# Study guide: what a nanobody needs to grip VacJ

A tryptophan is the landmark of this site on VacJ, a protein from Pseudomonadota. Acidic residues surround it, and a loop rich in greasy residues runs alongside. The binder is a nanobody of 120 residues, which meets this surface mostly with its CDR1 and CDR3 loops.

Target sequence: MYEINRSLAIIKPKQQFQEWLATCIDPAPDVTLEELRKDATALLIPEFDDEESALQFVYSNFGALFERELEDWVVDESLWPASRSLKLFKEWFDIEIHSMVTDMVEDDFANMQVPSLSLH

Starting nanobody sequence: EVQLVESGGGLVQPGGSLRLSCTTSTSFSRRMLIGWYRQAPGKQRELVASITGGGSTNYADSMKGRFTISRDNARNTVFLEMNNLTTEDTAVYYCNAEFVLLKKPVGSYWGQGTQVTVSS

Modelled complex:
């Protein structure tokens, strides 16, 4: 069991995301907002002194994160919201920060670079 | 609307090979699981092989070593390469797409099927 030099951010969809998803897929997936939030995307982020700094790191990357959340379900960009502002990102997603992350696996991470996602 | 179209079925001799194709109306998203199923006359539909949005594959035990599932994201196509065919492989082969959350299906979409007949 290892301590790692990362914190965790969870991108939890809100009702607006669920409503959008239901308009894009026909027939719509039979999924509740509660179920979507239960299996939300987890991000390893740098450690920060406080929650506000961690949130600012996530929000500084909102454009790429927004696109990835949409692409998880719908790759056709013509179906995505045309204007993907930070304000819209905050309306569609809650960000949950966890400071204590433990790795229970002794093996090294297997890493693959994701070409469409660029972080600072 | 999610649509799946199978092709590549036909008549082959025992020991022969076929390559089935499934073309989808949407690009493969990370939440999609694409599978090949088959149904022989008088039998239940059974899984043959599946592939995740991330590229991980799974095979039914009876198909090991003879069948290979793969995908071409640029063409929205999933392939089933079938080798060393026997008369027991005669069936209608169906393509299936599922949206998956916590490894549970939350939407399921089927093609019309393609006939594979193995006879001497």
């Amino acid at each position: 069991m290892y301590e790692i030099n990362r914190s965790l951010a969870i991108i939890k969809p809100k009702q607006q995301f669920q409503e959008w998803l239901a308009t894009c897929i026909d027939p719509a997936p039979d999924v509740t907002l509660e179920e979507l939030r239960k299996d939300a995307t987890a991000l390893l982020i740098p450690e920060f002194d406080d929650e506000e700094s961690a949130l600012q790191f996530v929000y500084s990357n909102f454009g790429a994160l927004f696109e990835r959340e949409l692409e998880d379900w719908v790759v056709d960009e013509s179906l995505w919201p045309a204007s993907r502002s930070l304000k819209l990102f905050k309306e569609w997603f809650d960000i949950e920060i966890h400071s204590m992350v433990t790795d229970m696996v002794e093996d090294d991470f297997a890493n693959m670079q994701v070409p469409s996602l660029s972080l600072h | 609307e999610v649509q799946l179209v199978e092709s590549g079925g036909g008549l082959v001799q025992p020991g022969g090979s076929l390559r089935l194709s499934c073309t989808t109306s949407t690009s493969f998203s990370r939440r999609m699981l694409i599978g090949w199923y088959r149904q022989a006359p008088g039998k239940q539909r059974e899984l043959v092989a599946s592939i995740t949005g991330g590229g991980s594959t799974n095979y039914a035990d009876s198909m090991k070593g003879r069948f290979t599932i793969s995908r071409d994201n640029a063409r929205n196509t999933v392939f089933l390469e079938m080798n060393n065919l026997t008369t027991e492989d005669t069936a209608v082969y169906y393509c299936n797409a599922e949206f998956v959350l916590l490894k549970k299906p939350v939407g399921s979409y089927w093609g019309q099927g393609t006939q594979v007949t193995v006879s001497s």

The tryptophan is the target's W73. Its acidic neighbours include E35, D39, E71 and D72, and the nearby loop runs from I25 to V31. Everything here, structures and outcomes alike, is computed, and nothing has been measured. Each mutant is compared with the parent, the best design so far, so pause after each question and guess.

1. What happens when R31 in CDR1 becomes valine and Y109 in CDR3 becomes histidine? The R31V, Y109H mutant ranks far lower, and the parent stays. In the parent, R31 forms a salt bridge with the target's D39 and packs against D72 and W73, while Y109 packs on P27 and hydrogen-bonds to its backbone. The mutant has no reliable modelled placement, so its contacts cannot be read. Losing a positive charge among acids probably hurts, but the two mutations are not separated.

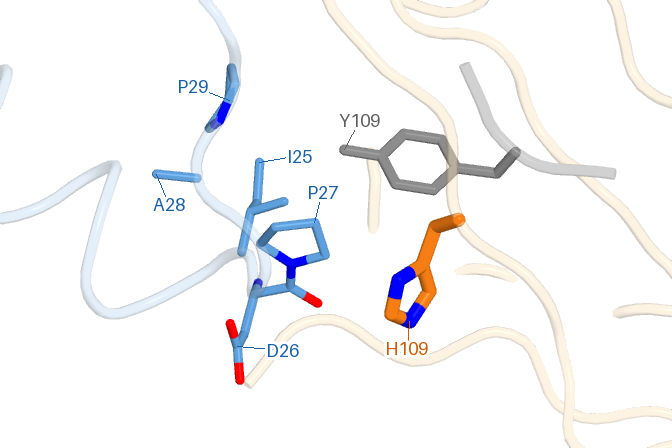
Close-up of Y109H near the target's I25, P27 and P29 (blue), with the old side chain in gray and the new one in orange. In every panel, a dashed line is a polar contact in that particular model; a bond that most other predictions lack is treated as absent in the text.

2. Suppose R31V is paired instead with L102K, which puts a lysine in CDR3: how does the mutant fare? It is predicted to be very harmful, and the parent is kept. L102 packs on the target's D39 and also makes a backbone hydrogen bond to it. Again the model gives no dependable arrangement to inspect. R31V is common to both mutants so far, which fits a need for positive charge here, though neither mutant tests it alone.

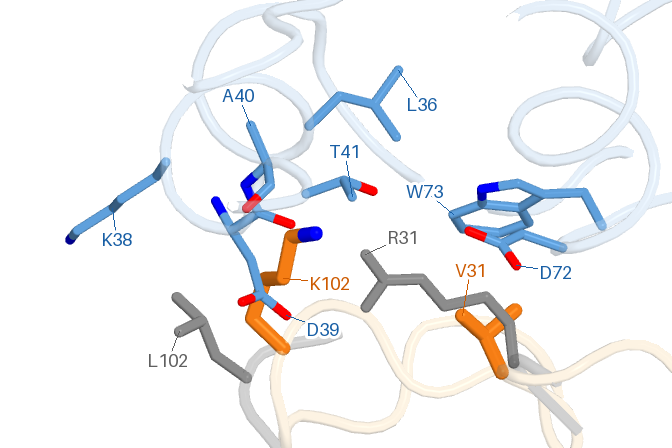
Close-up of L102K and R31V, with the mutant laid onto the earlier design's pose, near the target's K38, D39, D72 and W73.

3. Can a smaller residue serve at position 101 in CDR3, with L101V made alongside G54Y in CDR2? The modelled interaction gets much stronger, and this mutant becomes the new parent. V101 still packs on the target's E35, D39 and W73 but gives up V31 and L36. Y54, like G54 before it, has no steady contact with the target. The smaller valine may simply fit better, but the contacts do not account for so large a gain.

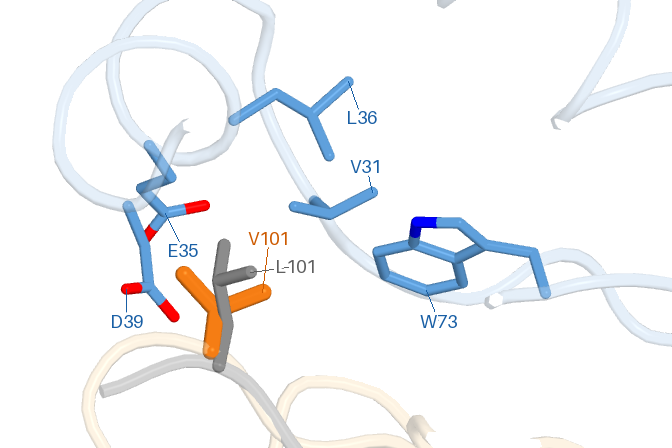
Close-up of L101V near the target's V31, E35, L36, D39 and W73.

4. What do two new arginines do, S56R in CDR2 and K104R in CDR3? This mutant ranks lower than the parent, which stays in place. R104 gains a salt bridge with the target's E35 and a hydrogen bond to the backbone of D30, where K104 had no steady contact. R56 touches nothing steadily. Meanwhile, framework residues E1 and V2 lose their contacts with D26, a possible cost of the change.

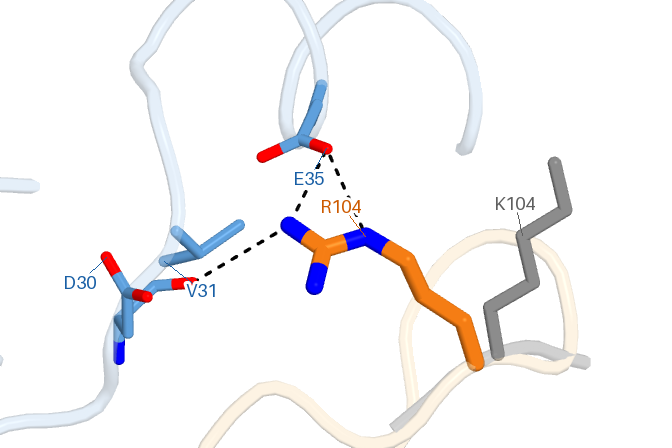
Close-up of K104R near the target's D30, V31 and E35.

5. How does the parent respond to I34M in CDR1, T52S in CDR2 and L102G in CDR3 together? The triple mutant is predicted to diminish binding, so it is not carried forward. G102 keeps the backbone hydrogen bond to the target's D39 but loses the side-chain packing, as expected for a residue with almost no side chain. Positions 34 and 52 have no steady contact before or after. R30 also loses its backbone hydrogen bond with D72, so the blame cannot be assigned.

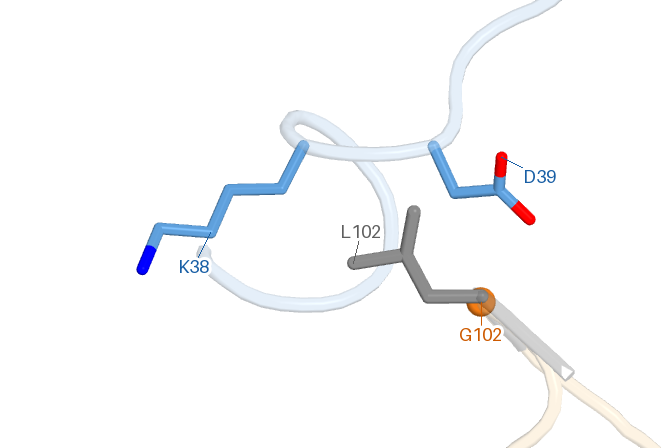
Close-up of L102G near the target's K38 and D39.

6. If R30 in CDR1 becomes glycine while F99 in CDR3 becomes tyrosine, what follows? The mutant ranks far lower, and the parent remains. R30 has salt bridges with the target's E71 and D72; G30 keeps only a backbone hydrogen bond with D72. Y99 holds on to I25 and W73 and adds P29. The lost positive charge is the likelier problem, though this pair alone cannot prove it.

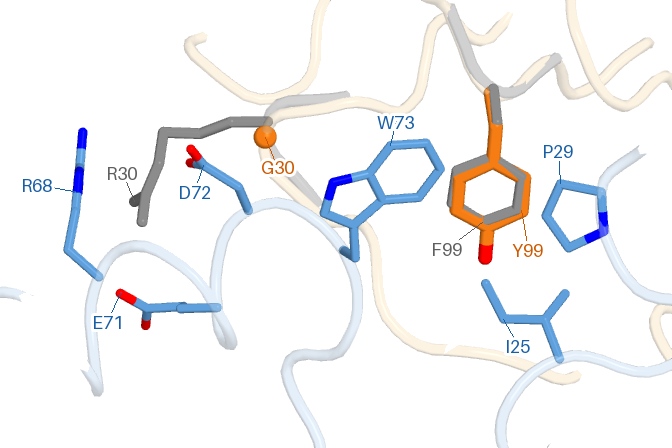
Close-up of R30G and F99Y near the target's I25, E71, D72 and W73.

7. What if R30 becomes methionine, V101 phenylalanine and G107, also in CDR3, alanine? The modelled interaction gets much weaker, and the parent holds. R30M removes the charge that faces the target's E71 and D72, while V101F puts a bulky ring where valine packs on E35, D39 and W73. G107 only grazes P29. With no trustworthy pose for the mutant, the three effects cannot be told apart.

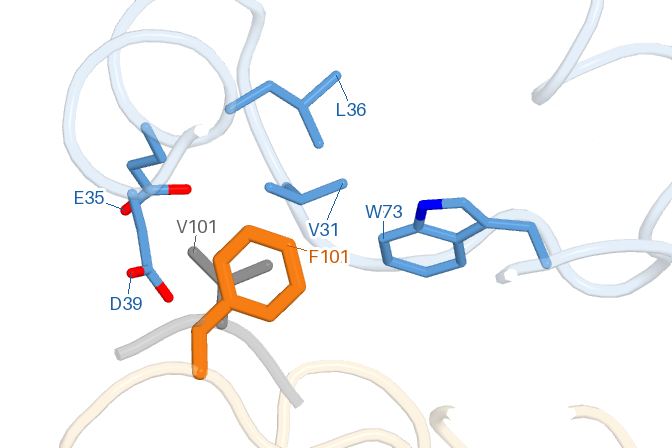
Close-up of V101F near the target's V31, E35, L36, D39 and W73.

8. Is lysine a fair substitute for arginine at position 31, when R31K comes with L102S and G107A? This mutant ranks lower, and the parent stays. K31 still packs on the target's D72 and W73 but loses both the salt bridge and the hydrogen bond to D39. S102 retains its contacts with D39, and A107 touches P29 as lightly as glycine did. The result suggests that positive charge alone does not replace arginine, with the other mutations as a caveat.

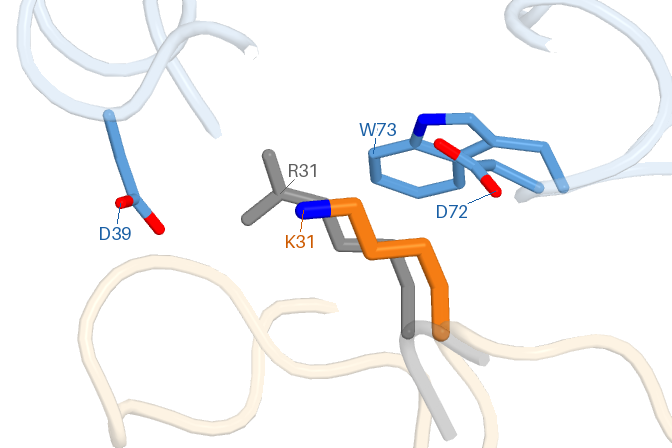
Close-up of R31K near the target's D39, D72 and W73.

9. What comes of S27L in CDR1 combined with F99S in CDR3? Together they are predicted to be very harmful, so the parent is unchanged. F99 packs on the target's I25 and W73, whereas S99 only brushes W73. L27 skims W73 and V75, where S27 packed on V75. A small polar serine probably cannot replace the aromatic surface that F99 offers, although S27L may contribute.

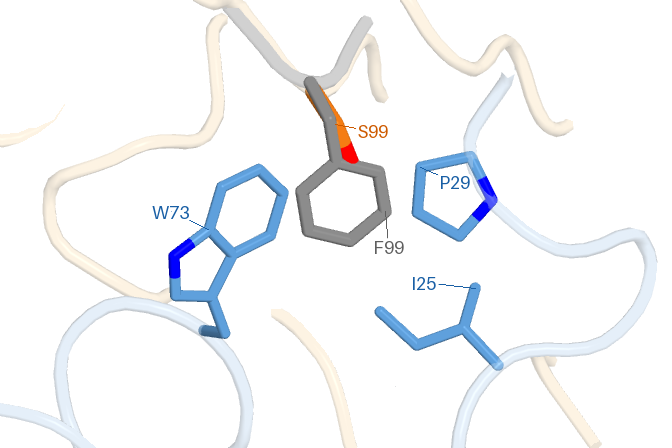
Close-up of F99S near the target's I25, P29 and W73.

10. Leucine and isoleucine are close relatives, so how does L102I do alongside F28L in CDR1? The mutant ranks far lower, and the parent is retained. I102 keeps its contacts with the target's D39 and even adds K38, and K104 gains a salt bridge with E35. L28 loses a faint touch on V75, and R30 loses its backbone hydrogen bond with D72. These changes do not explain so large a drop.

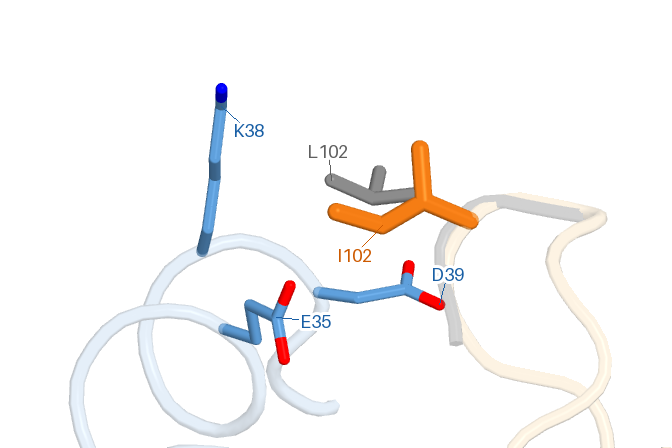
Close-up of L102I near the target's E35, K38 and D39.

11. What do F28K, F99L and V106L do as a set? The modelled interaction gets much weaker, and the parent stands. Before the change, F99 packs on the target's I25 and W73, and V106 in CDR3 packs on V31 and W73 while pairing with D30 through its backbone. The mutant's position on the target is too uncertain to read. Leucine is greasy but not aromatic, which may matter at position 99.

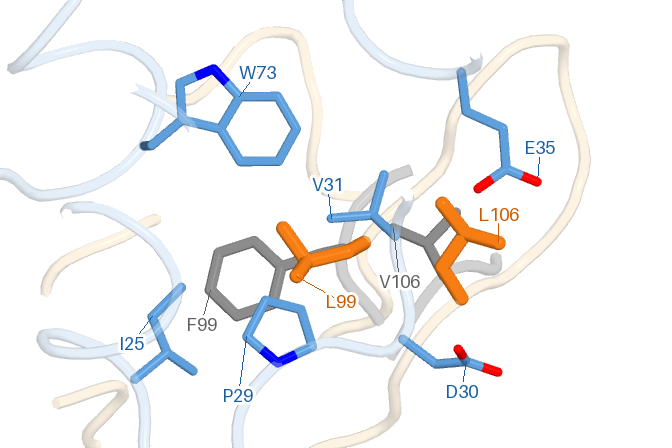
Close-up of V106L and F99L near the target's I25, D30, V31 and W73.

12. How well does the interface accept S27F, L102Y and V106N? Poorly: the triple mutant is predicted to diminish binding strongly, and the parent is kept. N106 hydrogen-bonds to the backbone of the target's D30 and still packs on V31, but it loses W73. Y102 keeps only the backbone hydrogen bond to D39, and F27 merely skims W73 and V75. A polar asparagine probably suits the greasy spot by W73 less well than valine, but the effects remain mixed.

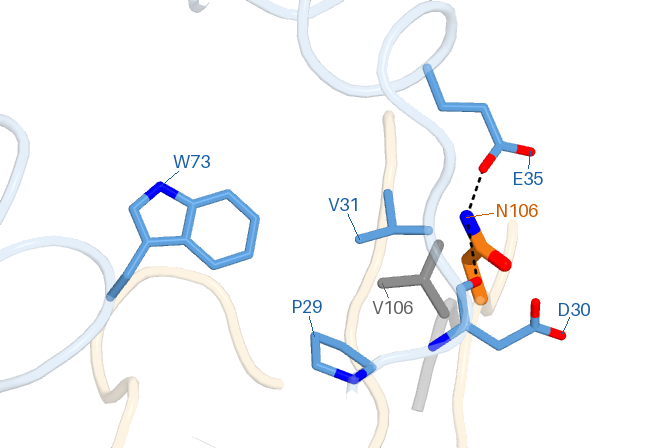
Close-up of V106N near the target's D30, V31 and W73.

13. What happens when F99Y returns, this time with G107V? This mutant ranks higher and becomes the new parent. Y99 packs on the target's I25 and W73 just as F99 did, while V107 packs on I25, P27 and P29, where G107 made only slight contact. The added greasy surface is a plausible source of the gain, even though E1 and V2 lose contacts with D26. F99Y is evidently tolerable in this pairing, which makes R30G the stronger suspect in mutant 6.

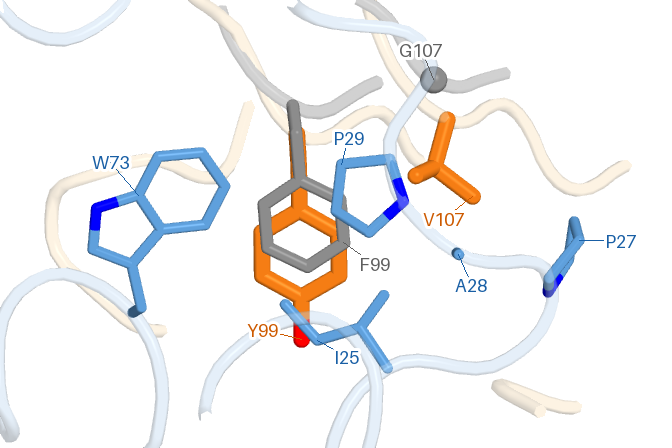
Close-up of F99Y and G107V near the target's I25, P27, P29 and W73.

14. Do L102N and Y109F, both in CDR3, change the ranking? Hardly: the pair is predicted to be harmless, and the parent stays. N102 drops the target's E35 and K38 but keeps D39. F109 still packs on D26 and P27 without the tyrosine's hydrogen bond to the backbone of D26. That bond therefore seems dispensable, unless L102N offsets its loss.

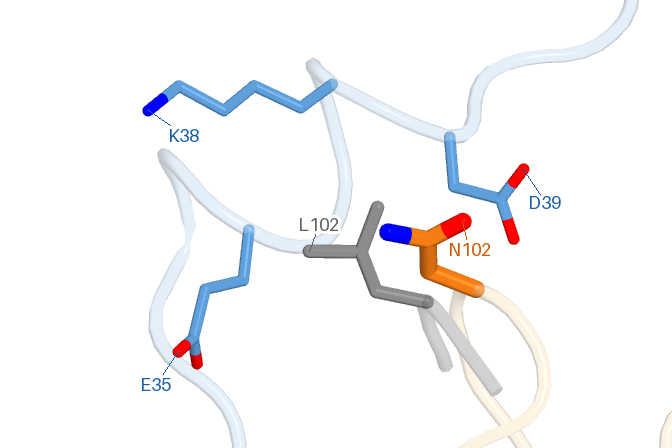
Close-up of L102N near the target's E35, K38 and D39.

15. K104R comes back, now with K103N beside it and I34T in CDR1: what is the result? The mutant is predicted to boost binding and becomes the new parent. R104 forms a salt bridge with the target's E35 and a hydrogen bond to the backbone of D30, where K104 barely reached E35. Opposite charges offer a likely reason. T34 and N103 have no steady contact, but their share in the gain is untested.

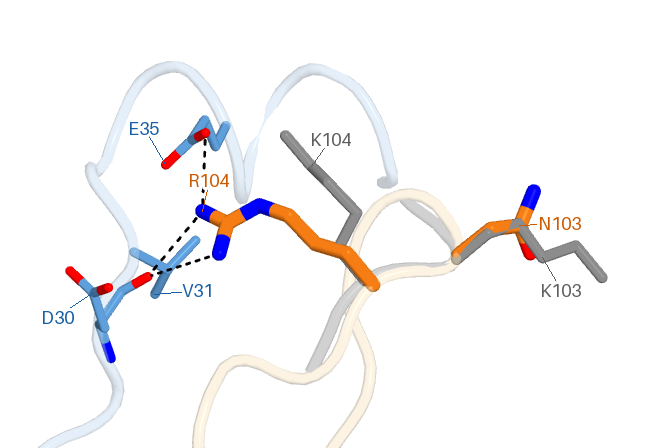
Close-up of K104R and K103N near the target's D30, V31 and E35.

16. What if Y99 becomes leucine and L102 becomes proline? The mutant ranks far lower, leaving the parent in place. Y99 packs on the target's I25 and W73; L102 packs on E35, K38 and D39 and has a backbone hydrogen bond to D39. No settled pose emerges for the mutant. Loss of the aromatic ring may contribute, as it may in the earlier F99L mutant, but L102P is an equal suspect.

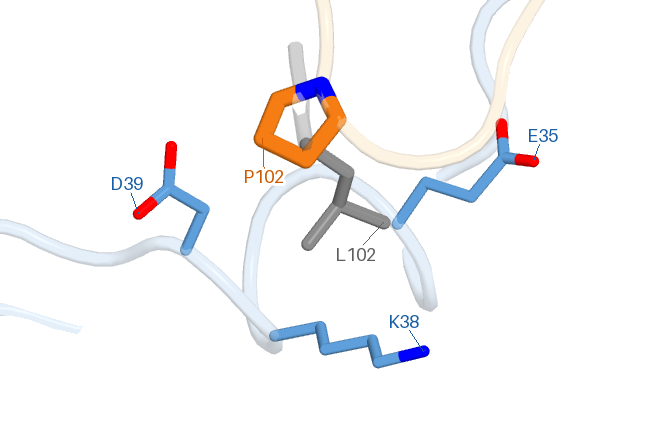
Close-up of L102P near the target's E35, K38 and D39.

17. Does it matter if V101 reverts to leucine while L102 becomes glycine? The ranking stays about level, so the parent is not replaced. L101 gains the target's E35 and D39 but gives up V31 and W73. G102 loses its packing and keeps the backbone hydrogen bond to D39. Both leucine and valine are greasy, which may be why position 101 tolerates the swap here.

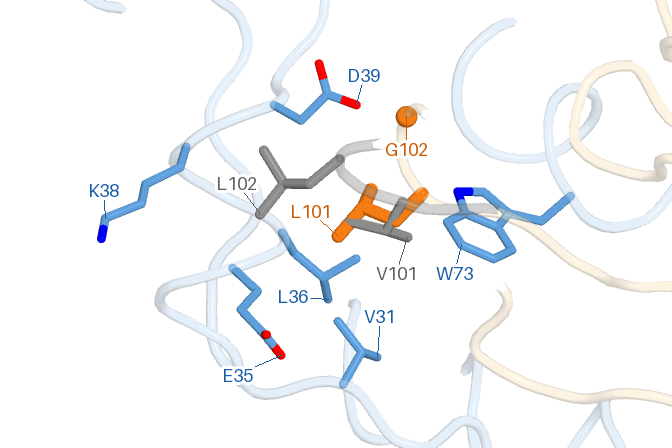
Close-up of V101L and L102G near the target's V31, L36, K38, D39 and W73.

18. What follows from replacing two arginines, with R30Y in CDR1 and R104S in CDR3? The modelled interaction gets much weaker, and the parent remains. Y30 barely meets the target's D72 and loses the salt bridges with E71 and D72. S104 loses its links to D30 and E35, and R31 lets go of D39. Removing two positive charges from an acidic surface is a likely cause, but their shares are unknown.

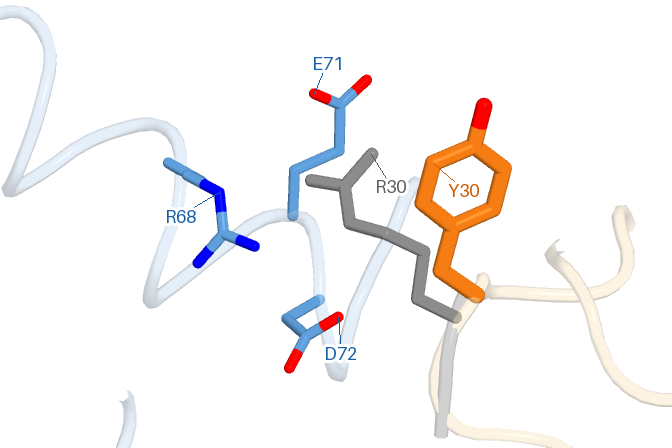
Close-up of R30Y near the target's R68, E71 and D72.

19. Could an arginine work at position 101, with V101R joined by V107F? This mutant is predicted to be very harmful, and the parent is kept. V101 packs on the target's V31, L36 and W73, and V107 packs on P27 and P29. The model cannot settle how the mutant sits. A large charged side chain probably suits that greasy pocket badly, though V107F could also be at fault.

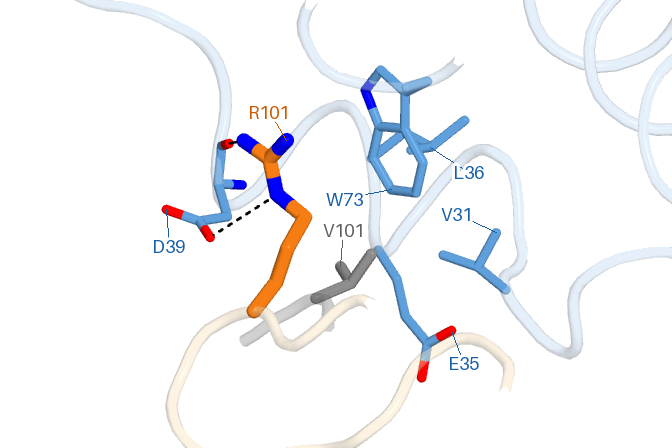
Close-up of V101R near the target's V31, L36, D39 and W73.

The best design overall is therefore the I34T, K103N, K104R mutant, which also carries G54Y, L101V, F99Y and G107V. It ranks far higher than the starting nanobody.

Final nanobody sequence: EVQLVESGGGLVQPGGSLRLSCTTSTSFSRRMLTGWYRQAPGKQRELVASITGYGSTNYADSMKGRFTISRDNARNTVFLEMNNLTTEDTAVYYCNAEYVVLNRPVVSYWGQGTQVTVSS

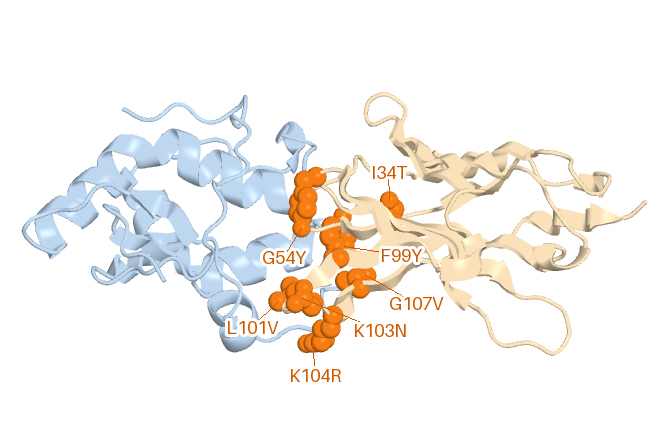
The whole final complex, with the target in pale blue, the binder in pale orange and the side chains that differ from the start as orange spheres.

What does this target want from a binder? The predictions favor arginines facing its acids: R30 toward E71 and D72, and R31 toward D39 and D72. Every mutant that replaces either one ranks lower, though always with other mutations present. R104 can reach E35 and D30, but K104R ranks lower in one combination and higher in another, so its value depends on context.

Around W73, the predictions favor an aromatic residue at 99, since leucine and serine appear only in mutants that rank far lower. They also favor valine or leucine at 101, not phenylalanine or arginine, and valine at 106. Valine at 107 appears useful against P27 and P29, while phenylalanine there is doubtful. Position 102 is harder to read: glycine and asparagine can be harmless, yet the close relative isoleucine appears in a mutant that ranks far lower. At 109, phenylalanine seems acceptable and histidine risky. Above all, the predictions advise against giving up positive charge beside the acids, or placing polar or oversized side chains against the greasy surface around W73.